# Design review: a minibinder against a SUKH-4 immunity protein

The target is a SUKH-4 immunity protein from Chitinophaga, or possibly one domain of it.

Target sequence: MSPQDFKNNWMQHSDSPLFPISSERLKRFNLLPSTTAFLTAAGFPKYVMPVLSFKEDSDDNFSGISRLNELYDSLGNEPEYEKYVVIGSCRDMDPIAIDTKDFDRIVMLDRKDAFTPSYFNSSIEALAGFLIIYRDFEEAIVTEHGVEGFRNAYFTDIQLEHFKDCMSKIDPRALKEGGFWKGIFDMWISMRQKYLDS

Starting minibinder: MRYLEDLSEEELRELAFVYIENSLFYKRYLGIDDLEEIIRELYQFKRKFNGDDEIDEEEYELFKKLFLKYRKEFEEER

Predicted complex (target, then binder):
């Protein structure tokens, strides 16, 4: 998804603004041109479902984009931590980071397990596309079944397969075992199964 | 409540803000106006998202306190 396509779609369907990051601030991270272009031209929402947050254009290591070992001083200057550029957080403040030594793919870092990486997305562009598709998935549940649909995961197999197909066209690895997004859909399936069994 | 105990005040504030923003989805788009219902739904989502199915009453009270502590500040800064 191009930065302009993401920006246009997001601004038409969401009341949350996007927060671009200046190219000058990104220069020190030596990111791929496509990664830098996306962050400067579009940016990300500050807070978004499912319980995600993203950094803003700031010099502060907490509020702005920073390296993992700049965010957590206790980690020191080990290369295995310096390669991670933290762009946001998920769950209970686990970092969402760019792995600059792995073609700028996106990972979740488990802060309670020595920042062990789990796959998030293949790129910042794929992540942006997934935010759109995930929003559309939740809205489809709400549109067809209201609040009870959201609460009880009241979606059909046809709906599930549609959104998984849209995501697989962008980043099929994100839906494989161990991926963040796979975990999100497994949670929805588990919630639906509990409702059906009741 | 292991994750909340390890967070700095700055991290707790940010975590509260992301949950408060998510609560606006329930209010704005789903028509849920009952604050207690919204907080409860978000807590249950957090539990399931972390792989837990059962409600932990002590954790829920801490989550609720976190949410209510920062809600006014979030609204003033928007």
């Amino acid at each position: 998804m191009s930065p302009q396509d993401f920006k246009n779609n997001w601004m038409q369907h969401s009341d949350s603004p996007l927060f671009p990051i200046s190219s000058e601030r990104l220069k020190r991270f030596n990111l791929l041109p496509s990664t830098t272009a996306f962050l400067t031209a579009a940016g990300f929402p500050k807070y978004v479902m499912p319980v995600l947050s993203f950094k803003e254009d700031s010099d502060d290591n907490f509020s702005g984009i920073s390296r993992l070992n700049e965010l957590y001083d206790s980690l020191g200057n080990e290369p295995e931590y310096e390669k991670y550029v933290v762009i946001g957080s998920c769950r209970d403040m686990d970092p969402i980071a760019i792995d600059t030594k792995d073609f700028d793919r996106i990972v979740m870092l488990d802060r309670k397990d020595a920042f062990t990486p789990s796959y998030f997305n293949s790129s910042i562009e794929a992540l942006a596309g997934f935010l759109i598709i995930y929003r559309d998935f939740e809205e489809a549940i709400v549109t067809e079944h209201g609040v009870e649909g959201f609460r009880n995961a009241y979606f059909t197999d046809i709906q599930l397969e549609h959104f998984k197909d849209c995501m697989s066209k962008i980043d099929p690895r994100a839906l494989k075992e161990g991926g963040f997004w796979k975990g999100i859909f497994d949670m929805w399936i588990s919630m639906r199964q509990k409702y059906l069994d009741s | 409540m292991r994750y909340l105990e390890d967070l700095s005040e700055e991290e707790l504030r940010e975590l509260a803000f992301v949950y408060i923003e998510n609560s606006l989805f329930y209010k704005r788009y789903l028509g849920i106006d009952d604050l207690e219902e919204i907080i409860r739904e978000l807590y249950q989502f957090k539990r399931k998202f972390n792989g837990d199915d059962e409600i932990d009453e002590e954790e829920y009270e801490l989550f609720k306190k976190l949410f209510l502590k920062y809600r006014k500040e979030f609204e003033e800064e928007r």

All structures and binding changes described here were computed by a model that assesses predicted interfaces, and none was measured.

## Along the binder's first helix

Trial 1, Glu21→Met, was predicted to bind about as well as the starting design and was not kept. The glutamate had rested against the target's Tyr47 and hydrogen-bonded to its Ser16. Methionine preserved only the ring contact, which suggests that the hydrogen bond was dispensable.

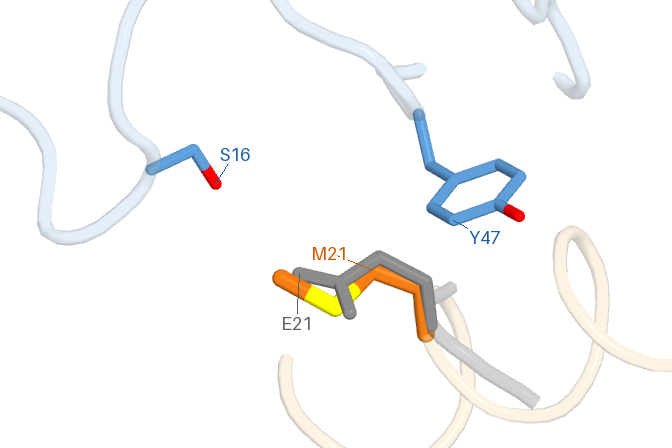
The binder's Glu21→Met is shown with the old side chain in gray, the new one in orange, and the target's Ser16 and Tyr47 in blue. Dashes in these pictures mark polar contacts in a single prediction; a bond that most other predictions lack is treated as absent in the text.

With Tyr29→Lys, trial 2 was predicted to bind better and became the best design so far. The tyrosine had made no consistent contact with the target, whereas lysine formed a salt bridge with the target's Glu139. A long, positive side chain probably helped by reaching an acidic group that the ring had left unused.

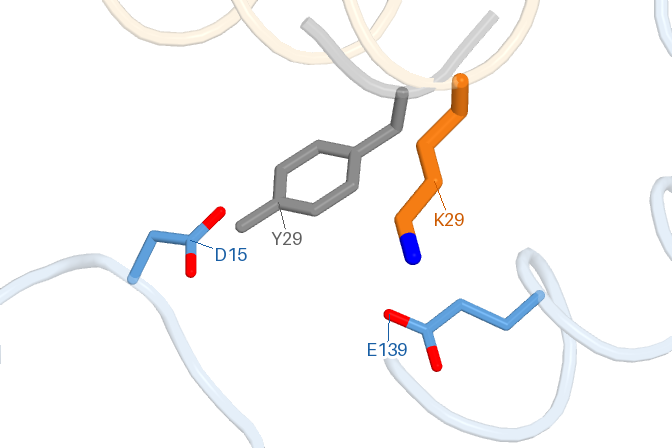
Tyr29→Lys is shown with the target's Asp15 and Glu139.

Glu10→Ser, in trial 3, left predicted binding essentially unchanged and was set aside. The glutamate had touched the target's Phe62 while lying near its Asp60, another negative charge. Serine kept the ring contact and removed the charge, so any repulsion there had apparently cost little.

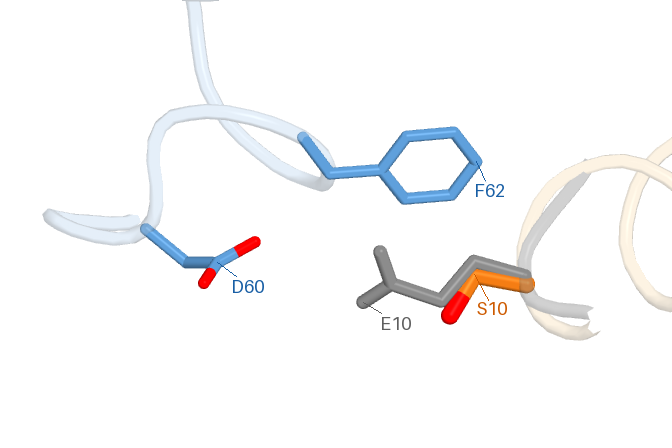
Glu10→Ser is shown with the target's Asp60 and Phe62.

Trial 4 combined Val18→Ala + Tyr26→Arg and was predicted to bind better, so both were carried forward. Valine had contacted the target's Tyr47, Val51, Leu52 and Ser53, of which alanine reached only Tyr47. Tyrosine had lain against the target's Phe150, which arginine merely grazed, and the binder's Phe25 also lost touch with that ring. These reduced contacts do not explain the gain. Less bulk at position 18 may have let the helix sit more comfortably, but neither substitution was tested alone.

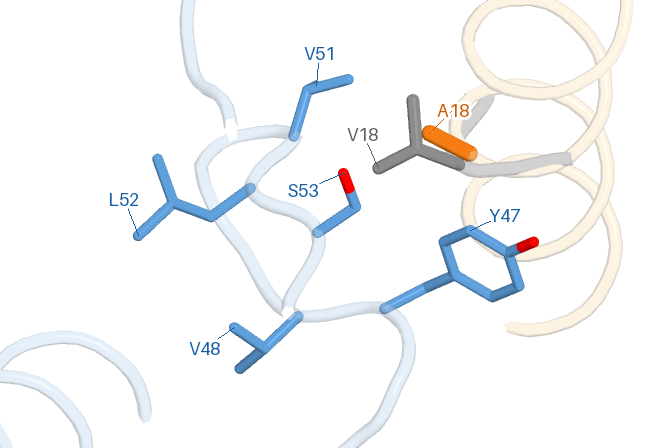
Val18→Ala is shown with the target's Tyr47, Val48, Val51, Leu52 and Ser53.

For Glu10→Arg + Phe17→His, trial 5, the prediction was no real change in binding, and the pair was dropped. Arginine stayed on the target's Phe62, formed a salt bridge with Asp60 and hydrogen-bonded to Ser63. Histidine kept the phenylalanine's contact with the target's Tyr47 and added a hydrogen bond to it. Polar groups give up favorable interactions with water when they pair, which may be why these new bonds brought no net benefit.

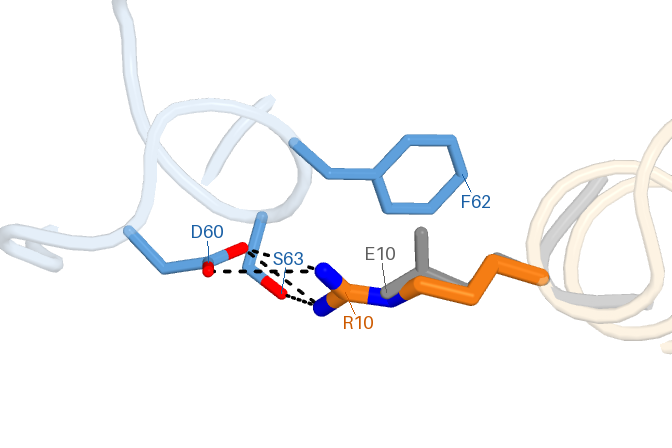
Glu10→Arg is shown with the target's Asp60, Phe62 and Ser63.

## The N-terminal loop and the Asp92 region

In trial 6, Arg2→Tyr + Glu10→Asn was predicted to bind about as well as the best design so far, which stayed in place. Arg2, in the binder's opening loop, had formed a salt bridge with the target's Asp110 and touched Lys112, but also sat near the positive Arg91. Tyrosine found no lasting partner, so attraction and repulsion may have been lost together. Asparagine, like the other residues tried at position 10, remained against the target's Phe62.

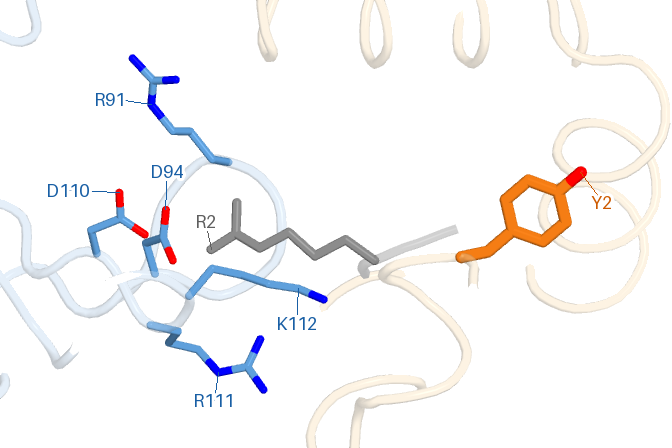
Arg2→Tyr is shown with the target's Arg91, Asp94, Asp110, Arg111 and Lys112.

Much worse binding was predicted for trial 7, Arg26→Ser + Asn50→Pro, and it was discarded. Serine gave up the arginine's marginal contact with the target's Phe150. Proline, in the binder's second helix, removed the asparagine's hydrogen bond to the target's Asp92. Proline also lacks the backbone NH that a helix uses for its own hydrogen bonds, so it may have disturbed the local structure. That makes it the likelier cause, although the trial did not separate the two.

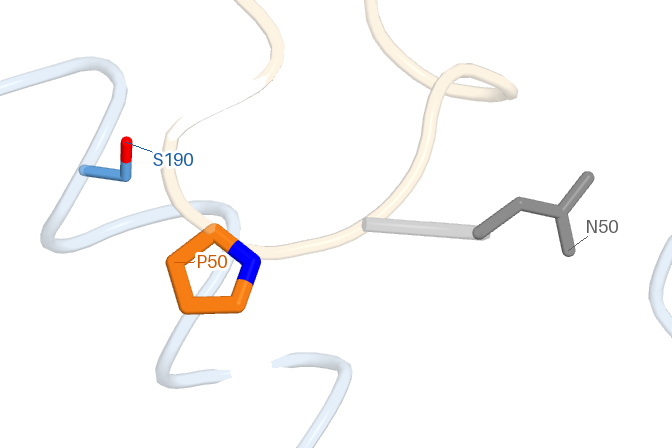
Asn50→Pro is shown with the target's Ser190, with the old binder laid onto the new pose.

Trial 8, Lys46→Arg + Phe49→Leu, was predicted to bind better and became the best design so far. Both positions lie in the second helix. Arginine maintained the lysine's salt bridge with the target's Asp92, and its broad, flat charged group may pair better with a carboxylate. Phenylalanine had contacted the target's Arg91, Phe180, Ile184 and Met187, while the smaller leucine settled against Val51 and Met187. Elsewhere, the binder's Leu15 came to touch the target's Asp92, and its Phe25 returned to Phe150. Either substitution, or both, could have improved the fit.

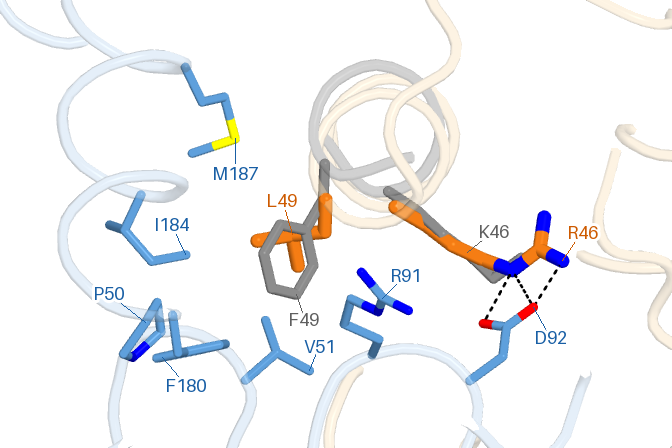
Phe49→Leu and Lys46→Arg are shown with the target's Pro50, Val51, Arg91, Asp92, Phe180, Ile184 and Met187.

Arg2→Glu + Lys48→Ile made up trial 9, which was predicted to bind much worse and was not kept. Arg2 had by then been pairing with the target's Asp94 and Asp110, close to Arg91 and Arg111, and glutamate held no regular contact there. Isoleucine touched the target's Met187 and Met191, just as lysine had. Since tyrosine at position 2 had been tolerated in an earlier design, the lost salt bridges alone are an incomplete explanation. A negative charge near the aspartates could have hurt, as could a β-branched residue at position 48 in the second helix.

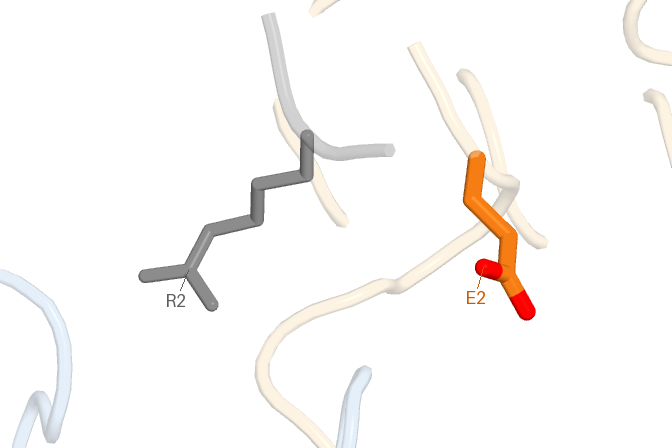
Arg2→Glu is shown with the old binder laid onto the new pose, and no target residue is close enough to be drawn.

## The surfaces around Phe150 and Met93

Trial 10 introduced Asn22→Gly + Arg26→Leu, was predicted to bind worse, and was dropped. Asparagine had brushed the target's Met49 and Val51, and glycine lost even that. Leucine made fuller contact with the target's Phe150 than arginine had, but the binder's Phe25 slipped off Met49. Glycine's flexibility tends to destabilize a helix, which may have outweighed any benefit from the leucine.

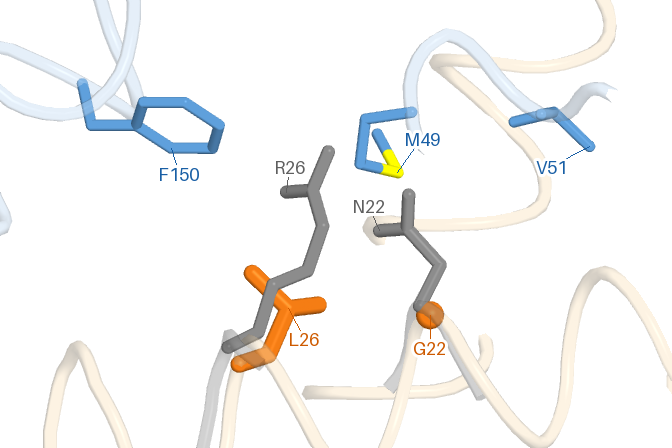
Asn22→Gly and Arg26→Leu are shown with the target's Met49, Val51 and Phe150.

With Leu15→Val + Glu41→Tyr, trial 11 was predicted to bind far worse, leaving the best design so far unchanged. Valine still touched the target's Asp92 and Met93, although it is shorter than leucine and less suited to a helix. In the second helix, tyrosine gave up the glutamate's salt bridge with the target's Arg151 and only skimmed Phe150, Trp188 and Met191. The binder's Glu11 also lost its hydrogen bond to the target's Tyr72. The broken charge pair and a poorer seating of the first helix could both have contributed.

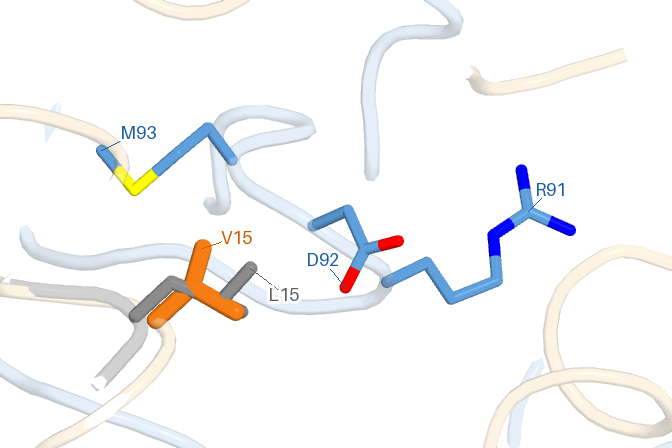
Leu15→Val is shown with the target's Arg91, Asp92 and Met93.

Predicted binding was worse in trial 12, Glu11→Gln + Glu14→Arg, so neither was retained. Glutamine reproduced Glu11's contacts with the target's Phe62 and Met93 and its hydrogen bond to Tyr72. Arginine at position 14 also stayed on Phe62 and Met93, and reached Ser53. However, it lost the glutamate's salt bridge with the target's Lys46 and all contact with Tyr47, including a hydrogen bond. Reversing the charge beside that lysine is the more plausible cause, though it was not isolated.

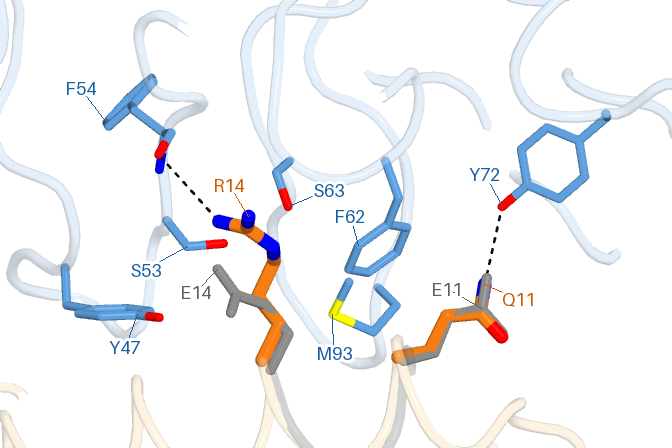
Glu14→Arg and Glu11→Gln are shown with the target's Tyr47, Ser53, Phe54, Phe62, Ser63, Tyr72 and Met93.

Trial 13, Asn22→Phe + Glu41→Val, was predicted to bind worse and was set aside. Where asparagine had made only glancing contact, phenylalanine lay against the target's Met49, Glu138 and Phe150, while the binder's Phe25 lost Phe150. The binder's Arg26 gained a salt bridge with the target's Glu138. Valine touched the target's Phe150 and Arg151 but could not pair with the arginine's charge. The Glu41 salt bridge had also vanished in trial 11, which suggests it mattered more than the added contacts.

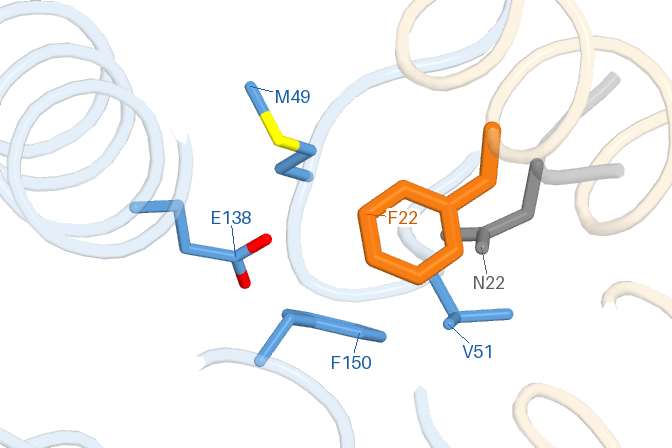
Asn22→Phe is shown with the target's Met49, Val51, Glu138 and Phe150.

The single substitution Phe25→His, trial 14, was predicted to bind worse and was not adopted. Phenylalanine had spanned the target's Met49 and Phe150, whereas histidine reached only Met49. The binder's Leu30 also came away from the target's Val147. A smaller, more polar ring probably suited this hydrophobic patch less well.

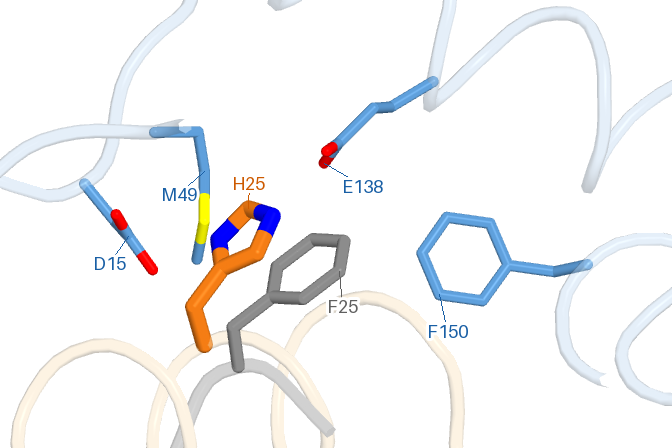
Phe25→His is shown with the target's Asp15, Met49, Glu138 and Phe150.

For trial 15, Glu11→Ala + Arg46→Lys, the model predicted worse binding, and the pair was discarded. Alanine still touched the target's Phe62 and Met93 but could not hydrogen-bond to Tyr72. Lysine kept the salt bridge with the target's Asp92, while the binder's Arg2 lost its pairings with Asp94 and Asp110. The result fits a role for the Tyr72 bond, a preference for arginine at position 46, or both.

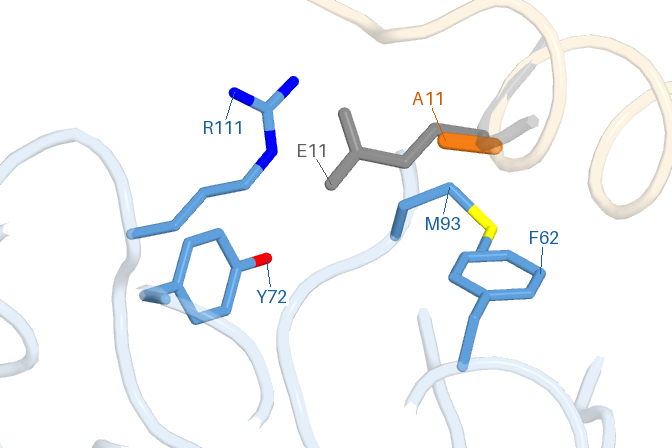
Glu11→Ala is shown with the target's Phe62, Tyr72, Met93 and Arg111.

## The whole interface

The best design overall came from trial 8 and carried Val18→Ala + Tyr26→Arg + Tyr29→Lys + Lys46→Arg + Phe49→Leu. It was predicted to bind far better than the start, with a confidently modelled interface. The salt bridge from its Lys29 to the target's Glu139 was no longer a consistent feature, so that explanation remains tentative.

Final minibinder: MRYLEDLSEEELRELAFAYIENSLFRKRKLGIDDLEEIIRELYQFRRKLNGDDEIDEEEYELFKKLFLKYRKEFEEER

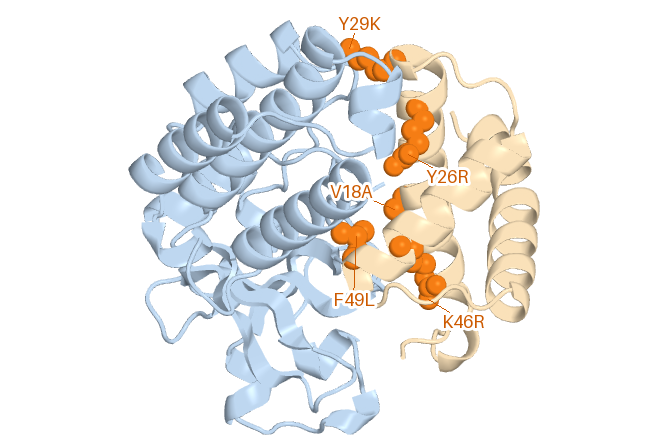
The final complex is shown with the target in pale blue, the binder in pale orange, and side chains that differ from the start as orange spheres.

## What the predictions favor for this target

The predictions favor hydrophobic contact supported by specific polar partners. The clearest evidence, from single substitutions, is for phenylalanine over histidine at binder position 25, against the target's Met49 and Phe150, and lysine over tyrosine at position 29.

Paired substitutions suggest keeping the binder's Glu14 for the target's Lys46 and Tyr47, Glu41 for Arg151, and a hydrogen-bonding side chain at position 11 for Tyr72. The target's Asp92 appears well served by the binder's Arg46 and Asn50. Modest nonpolar side chains seem to suit binder positions 18 and 49, with alanine facing the target's Tyr47 and leucine facing Val51 and Met187. The binder's Leu15 against Met93 and Lys48 against Met187 and Met191 are also worth preserving.

Binder position 10 tolerated varied side chains, and position 21 accepted methionine, with no predicted gain at either. The predictions argue against proline at position 50, glycine at 22, charge reversal at 2 or 14, and β-branched residues at 15, 41 or 48, although each was tested only alongside another substitution. Extra contacts alone were a poor guide to predicted binding, particularly when an existing salt bridge was lost at the same time.